Side-chain changes in a minibinder against a bacterial single-stranded DNA-binding protein

The site considered here, on the single-stranded DNA-binding protein of Betaproteobacteria, poses a problem of mixed chemistry. Its strands expose leucine, isoleucine and phenylalanine beside amides and charged groups, so a binder must cover nonpolar surface while accommodating polar neighbours that are otherwise content in water. All structures, gains, losses and neutral effects described here are computed, not measured.

Target sequence: MPSLNRVQLLGHLGRDPELRYTADGAAVATISIATSRSWKDKDGERHEDTEWTRAVLFGRLAEVAGDYLRKGKQCFIEGHLRTRKWQDKETGQDRYTTEVVAENLILLGSRADSGDHEAAAPQAPAGGVAELDDDIPF

Starting design, a 94-residue minibinder: GSVSAFYSEDAKLAKMISQKGNTTNYLLVRALPDKKFQIILISKYKGKLTLKENIVVPFSELEKELKKVNKKYGLGLEKEIKKYLKIAKKEYEQ

Structure prediction before any mutation:
Amino acid sequence: MPSLNRVQLLGHLGRDPELRYTADGAAVATISIATSRSWKDKDGERHEDTEWTRAVLFGRLAEVAGDYLRKGKQCFIEGHLRTRKWQDKETGQDRYTTEVVAENLILLGSRADSGDHEAAAPQAPAGGVAELDDDIPF
Amino acid sequence: GSVSAFYSEDAKLAKMISQKGNTTNYLLVRALPDKKFQIILISKYKGKLTLKENIVVPFSELEKELKKVNKKYGLGLEKEIKKYLKIAKKEYEQ
Repeated sequence: MPSLNRVQLLGHLGRDPELRYTADGAAVATISIATSRSWKDKDGERHEDTEWTRAVLFGRLAEVAGDYLRKGKQCFIEGHLRTRKWQDKETGQDRYTTEVVAENLILLGSRADSGDHEAAAPQAPAGGVAELDDDIPF
Repeated sequence: GSVSAFYSEDAKLAKMISQKGNTTNYLLVRALPDKKFQIILISKYKGKLTLKENIVVPFSELEKELKKVNKKYGLGLEKEIKKYLKIAKKEYEQ
């Protein structure tokens, strides 16, 4: 049975990445990406909604995120949704976290974006950064 | 090649996709404050993403710059750009 699970996010980080390493030495980074939309209601009043999405990056993508992403940096992420189950140590309750597992990452600029030329040509680790799937050459 | 597009109704976001051979191009447009627009071109080839353009222009230059990028990279997105511009003009021409 065919299926599709693909997410694309264009937004910016709300805080610095959390970079960690597993016991086997594999890098894992967690980022929080803000995306916003605005609209006018029937009365002409403007509304804005900001959605915060948790994304997780593994291996080389995680290291790139840790090295180059910071609060306020703009990025583009492509990946898929994953819901993982975990148990709250304090309550014993099952908890579920839905996150985007990143397959691709593009660095797009400085959080300041006040005319600063942080938009110098993308560096070698930007764009086409290896996702952990075997389909991407690096 | 194939093309597809998504436009937000307020013209704050457009994603126009052009696939030719083994290359997929994502032409993204994002509205910014003060009637400025960010134009981003990302190319995907054999799973690798490359940033090709990241340009900010005022609304008055938006049509010219989108057409320029479309032609420069042979994206074939003329209809998609025209459709986006129609929405953007409704929202941003005062």

The binder meets the site mainly through its own strands. Each trial alters the working design, meaning the best design so far, and is judged against it.

Trial 1 makes the change K15F in the binder's second strand, where lysine hydrogen-bonds to target Q8. Predicted binding after this change is greatly improved, and F15 is carried forward. The ring only grazes Q8, but the binder shifts, so that its D10 forms a salt bridge with target R46 and its Y26 lies against target F76. The benefit may therefore be largely indirect.

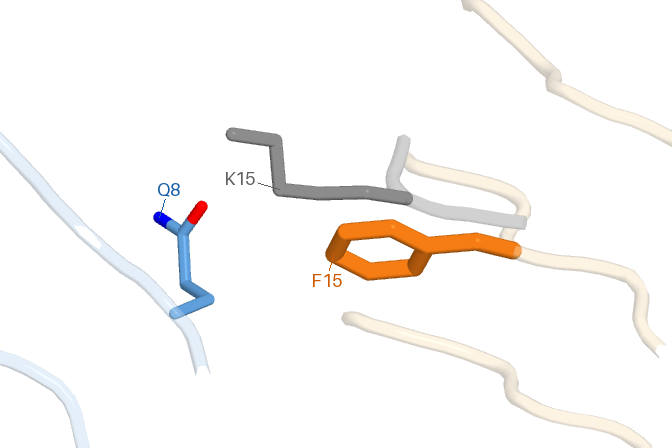
K15F beside target Q8, with the old side chain gray, the new one orange and the target residue blue. The close-ups each come from a single predicted structure, whose polar contacts are dashed; the text follows the consensus of the predictions, so the two can differ.

Trial 2 combines D10G, L49F and K52I. Binder D10 hydrogen-bonds to target S38 and pairs with R46, binder L49 rests on target F76, N104 and I106, and binder K52 has no lasting partner. For binding, the combination is predicted to be very harmful. No reliable placement emerges, perhaps because glycine forfeits the loop's polar links or phenylalanine crowds the interface.

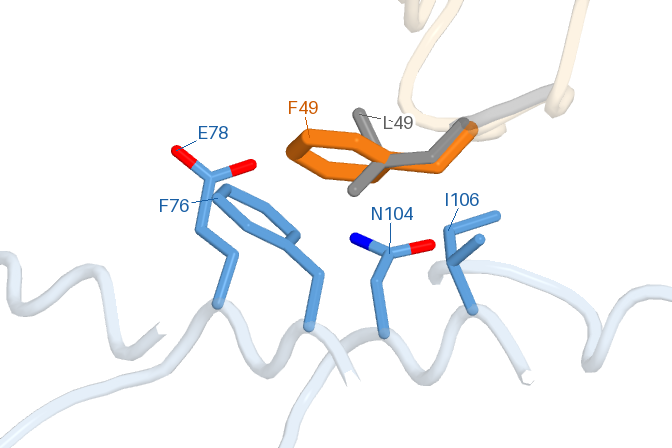
L49F laid onto the earlier pose, with target F76, E78, N104 and I106.

Trial 3 makes I42V in the fourth strand, where isoleucine covers target F76 and I106. In terms of modelled binding, this is a large step backward. The binder adopts a different pose, with valine against target V129. Even one carbon fewer may leave the original hydrophobic patch poorly filled.

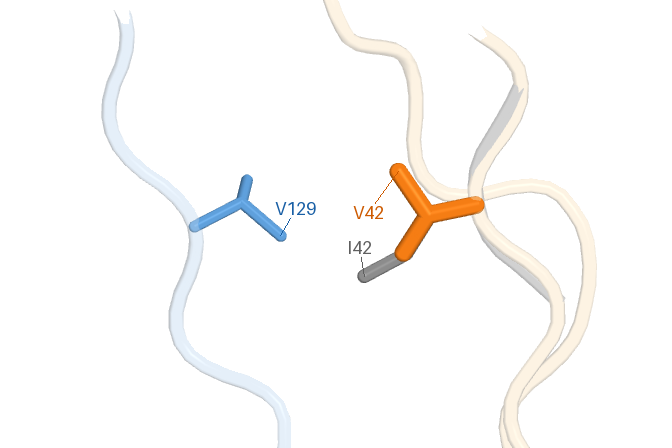
I42V near target V129, with the old binder laid onto the new pose.

Trial 4 combines R30W, Q38L and L51Y. The arginine brushes target L10 and Q74, the glutamine hydrogen-bonds to Q74, and the leucine sits on target I106 and L108. Computed binding after these changes is sharply reduced, and the binder cannot be placed with confidence. Leucine cannot make the glutamine's hydrogen bond, which may contribute, but the three effects are not separable.

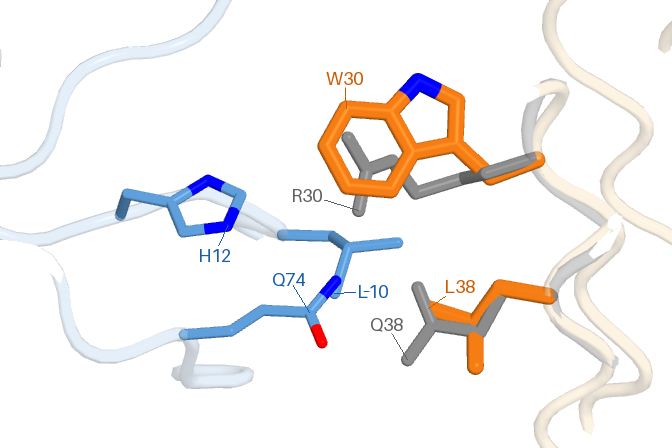
R30W and Q38L laid onto the earlier pose, with target L10, H12 and Q74.

Trial 5 makes L28P in the third strand, where leucine touches target L10. For predicted binding, the change is essentially inconsequential, and it is not kept. Proline still meets L10, while a shift brings binder F15 against target F76 and binder K44 against target E78. These contacts may offset proline's usual cost in a strand.

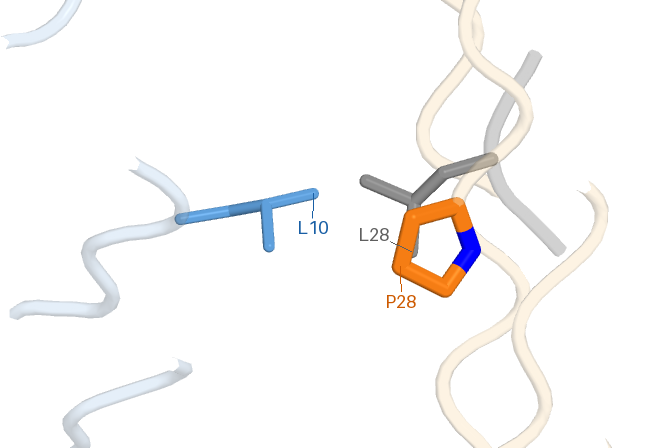
L28P beside target L10.

Trial 6 combines L28I, S43F and L49A. Binder L28 touches target L10, the serine makes no stable contact, and binder L49 lies across target F76, N104 and I106. In terms of expected binding, the set improves on the working design, and all three changes are kept. The isoleucine now meets target F76, the phenylalanine finds no steady partner, and the alanine nestles against target N104, forming a backbone hydrogen bond to it. A smaller side chain may let the fifth strand approach more closely, although no single change can be credited.

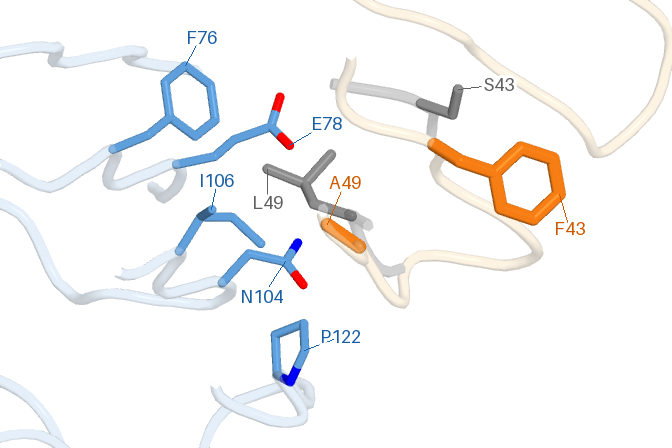
L49A and S43F, with target F76, E78, N104, I106 and P122.

Trial 7 makes R30W alone, replacing a third-strand arginine that skims target L10 and Q74. Predicted binding after the change is reduced. Tryptophan settles against L10 and the pose shifts, suggesting that its bulk is accommodated at some cost to the overall fit.

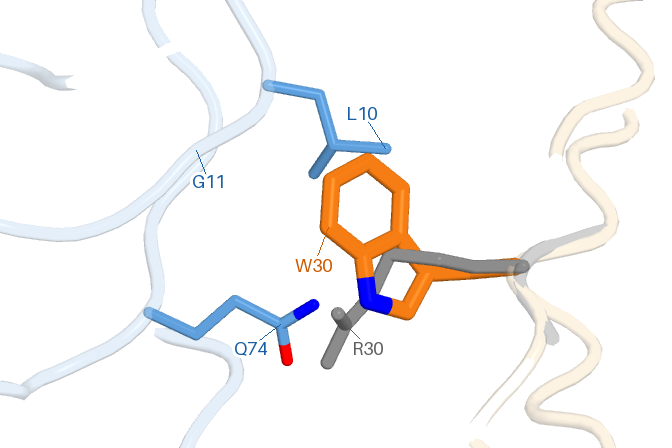
R30W near target L10, G11 and Q74, with the old binder laid onto the new pose.

Trial 8 combines R30Y, K44N and A49L. The arginine lightly touches target L10 and Q74, the lysine forms a salt bridge with target E78, and the alanine's backbone bonds to target N104. For binding, the set is computed to be harmful. Tyrosine contacts target L10 and H12, asparagine hydrogen-bonds to E78, and leucine again covers target F76, N104 and I106. The added packing apparently fails to repay the lost salt bridge and backbone bond.

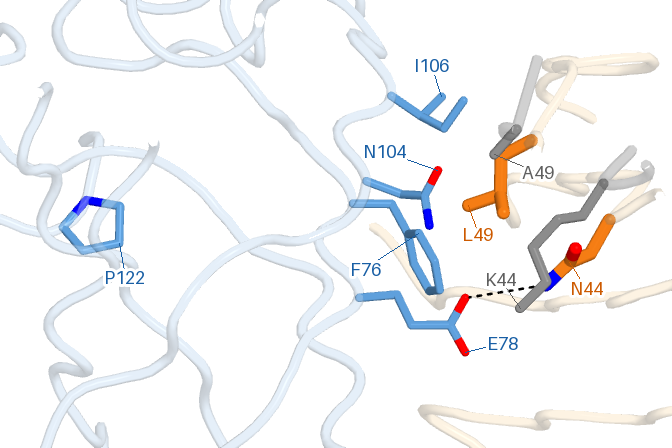
A49L and K44N, with target F76, E78, N104, I106 and P122.

Trial 9 makes Q38M in the fourth strand, where glutamine hydrogen-bonds to target Q74. In terms of predicted binding, this is a step backward. Methionine makes only glancing contact with target L108, and binder R30 takes over bonding to Q74. The flexible arginine seems an imperfect substitute for the amide.

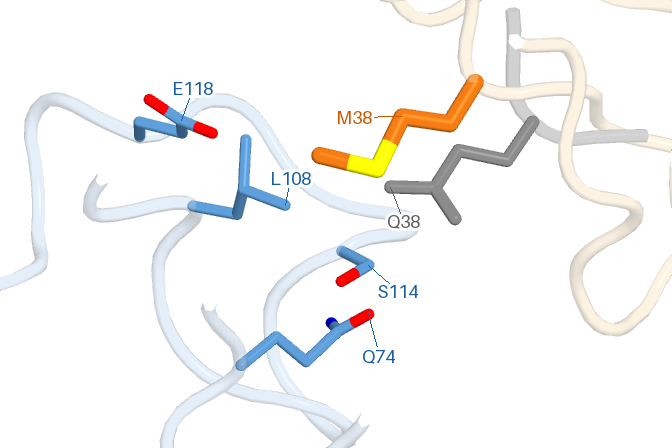
Q38M, with target Q74, L108, S114 and E118.

Trial 10 makes A49S in the fifth strand, where alanine touches target N104 and bonds to it through the backbone. Modelled binding after the change is greatly reduced. Serine keeps both interactions and also reaches target I106 in a shifted pose, so the contacts do not explain the loss. One possibility is the cost of stripping water from a hydroxyl beside nonpolar surface.

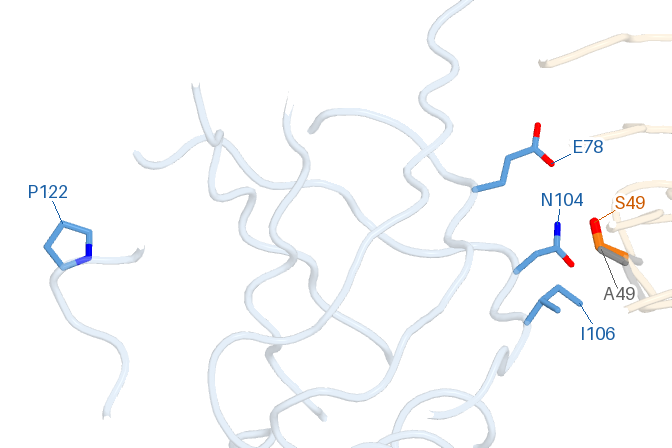
A49S, with target E78, N104, I106 and P122.

Trial 11 makes Q38L alone, again replacing the hydrogen-bond partner of target Q74. For binding, this is predicted to be very harmful. The binder takes a different pose in which leucine has no lasting contact. Together with the methionine result, this suggests that the amide helps to position the binder in a way nonpolar groups cannot.

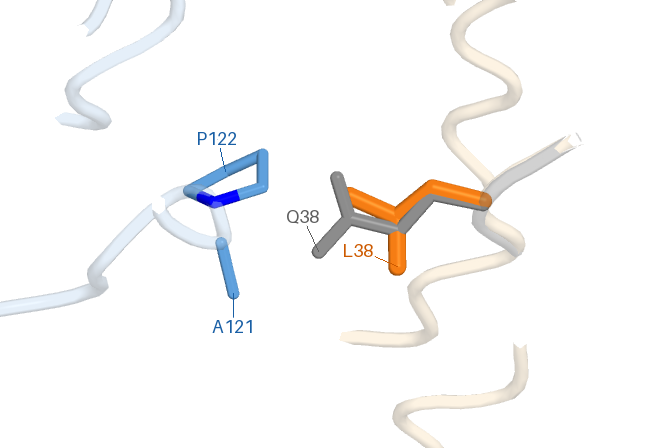
Q38L near target A121 and P122, with the old binder laid onto the new pose.

Trial 12 makes F15S, replacing a ring that now rests on target Q8. Computed binding falls behind that of the working design. Serine makes no steady contact, and as the binder shifts, its Y26 loses packing against target E78 and its I40 leaves target L10. New contacts, from binder Y26 to target Q8 and binder E91 to target R46, apparently do not compensate. The ring probably helps to seat the neighbouring strands.

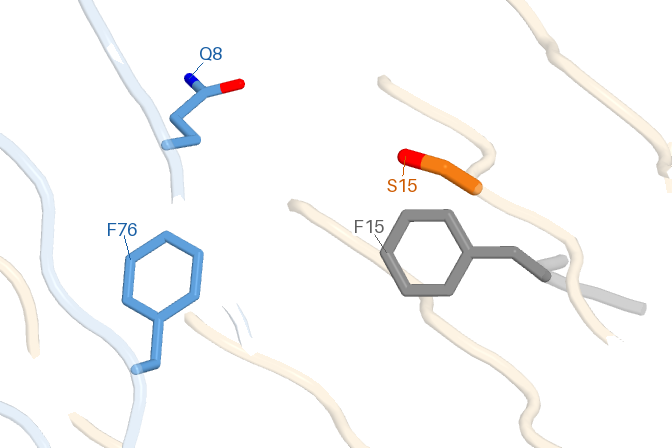
F15S beside target Q8 and F76.

Trial 13 makes A49I, at the alanine whose backbone bonds to target N104. Expected binding after the change is much reduced. Isoleucine touches target F76, N104 and I106, but the backbone bond disappears, as it does with leucine. A bulky side chain plausibly holds the strand too far away.

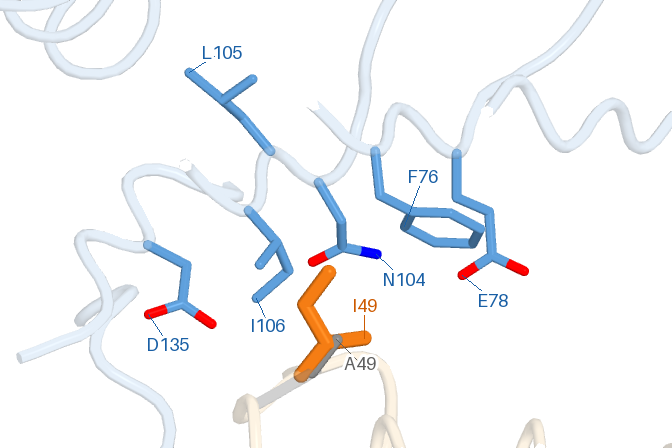
A49I near target F76, N104 and I106, with the old binder laid onto the new pose.

Trial 14 combines K12R, I42T and K44E. Binder K12 lies in a loop near the like charge of target R46, binder I42 covers target F76 and I106, and binder K44 pairs with target E78. For predicted binding, the combination is severely harmful, and no dependable pose results. Glutamate would be expected to repel E78, and threonine to suit the hydrophobic patch poorly, but neither effect is isolated.

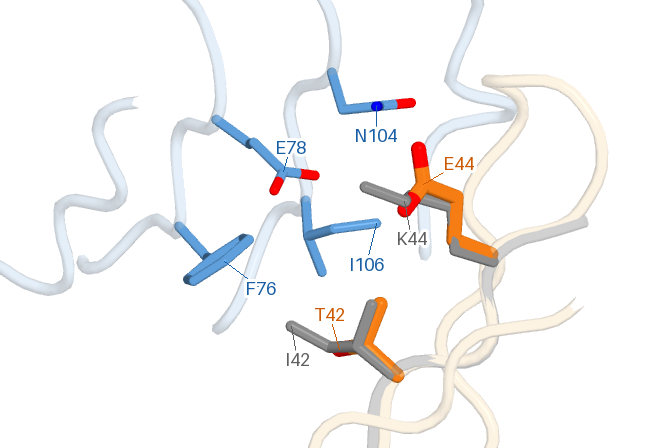
K44E and I42T laid onto the earlier pose, with target F76, E78, N104 and I106.

Trial 15 combines Y26R, R30T and I42M. The tyrosine lies against target F76 and E78 and hydrogen-bonds to the latter, the arginine grazes target L10 and Q74, and the isoleucine covers target F76 and I106. In terms of modelled binding, this is a major setback, leaving the binder's placement uncertain. Disturbing both of these partners of F76 at once may be responsible.

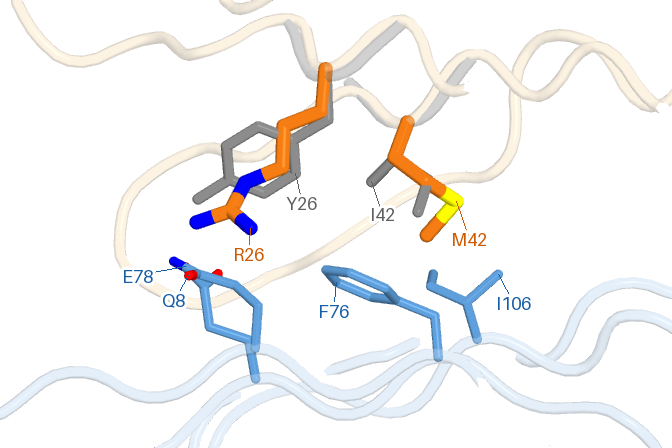
Y26R and I42M laid onto the earlier pose, with target Q8, F76, E78 and I106.

Trial 16 makes Y26F in the third strand, where tyrosine touches target F76 and hydrogen-bonds to target E78. Predicted binding after the change is reduced. The ring still meets both residues and adds target Q8, while binder F15 reaches F76. Since the packing survives, the missing hydroxyl and its bond to E78 are the likely cause.

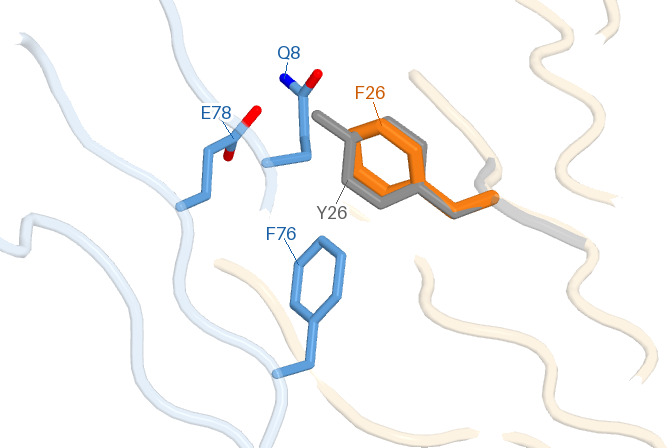
Y26F near target Q8, F76 and E78, with the old binder laid onto the new pose.

Trial 17 makes K44S in the fourth strand, where lysine lies along target E78 and forms a salt bridge with it. For binding, the change is computed to be very harmful. Serine scarcely reaches target E78 and N104, although binder F15 and Y26 gain contact with target F76 and Q8, respectively. The position appears to need lysine's reach, its charge, or both.

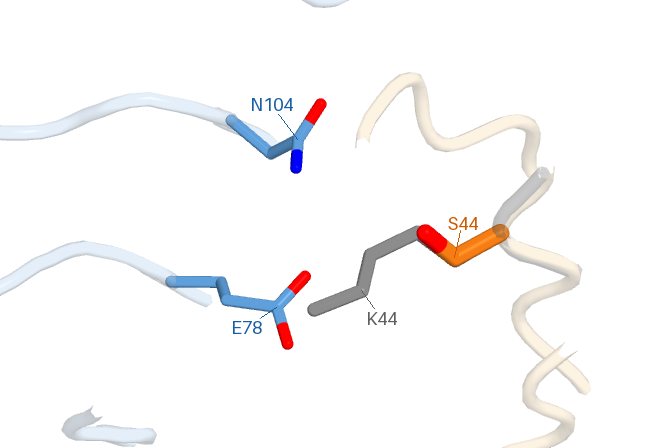
K44S near target E78 and N104, with the old binder laid onto the new pose.

Trial 18 makes R30N, at the arginine that brushes target L10 and Q74. In terms of predicted binding, this improves on the working design, and N30 is kept. Asparagine rests against L10, and in the shifted pose binder E91 forms a salt bridge with target R46, while binder K12 no longer sits near that arginine. Tryptophan also packs against L10 without benefit, so the gain may come from a compact residue permitting a better arrangement of charges.

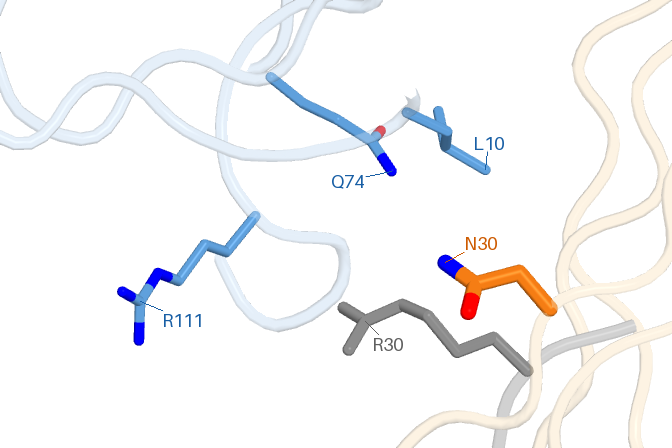
R30N, with target L10, Q74 and R111.

Trial 19 makes E65D in the binder's first helix, where glutamate has no steady contact with the target. Expected binding after the change is about the same, and E65 stays. Although the pose shifts, aspartate likewise finds no partner, as seems reasonable for a charge-preserving change outside the interface.

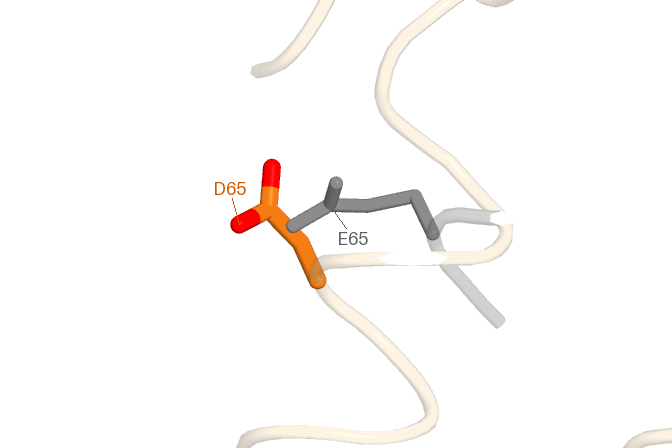
E65D, with no target residue close enough to be drawn.

The best design overall is that of trial 18, which carries K15F, L28I, R30N, S43F and L49A. It is predicted to bind far better than the starting design, and its interface is modelled with confidence.

Final design: GSVSAFYSEDAKLAFMISQKGNTTNYLIVNALPDKKFQIILIFKYKGKATLKENIVVPFSELEKELKKVNKKYGLGLEKEIKKYLKIAKKEYEQ

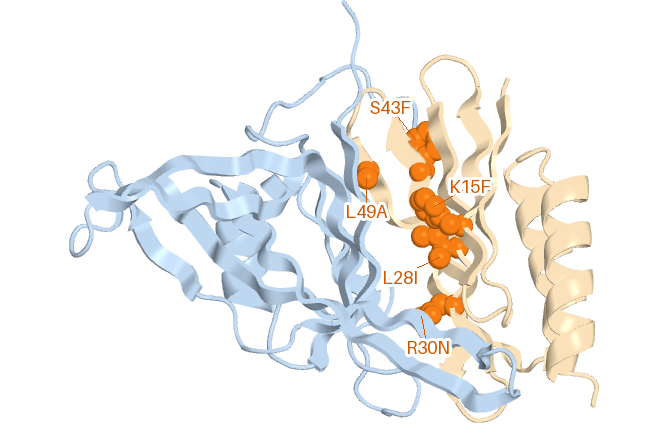
The final complex, with the target pale blue, the binder pale orange and side chains that differ from the start as orange spheres.

The predictions favor a hydrophobic centre held in place by specific polar partners. In the centre, binder I28 and I42 meet target F76, binder I40 covers target L10 and L108, and binder L51 covers target I106 and L108, though of these only position 42 is shown by a single change to be sensitive. Around them, the models prefer tyrosine at binder position 26 and lysine at 44, both for target E78, and glutamine at 38 for target Q74. They also favor phenylalanine at binder position 15, compact asparagine at 30, and alanine at 49, whose backbone bonds to target N104. Binder D10, G47, N54 and E91 add polar links to target S38, N104, the L108 backbone and R46, respectively.

The same predictions argue against shortening the binder's I42 or K44, removing its Y26 hydroxyl, making its position 38 nonpolar, placing a large aromatic at 30, or putting either bulk or a hydroxyl at 49. On this surface, extra packing does not appear to make up for a lost hydrogen bond or salt bridge.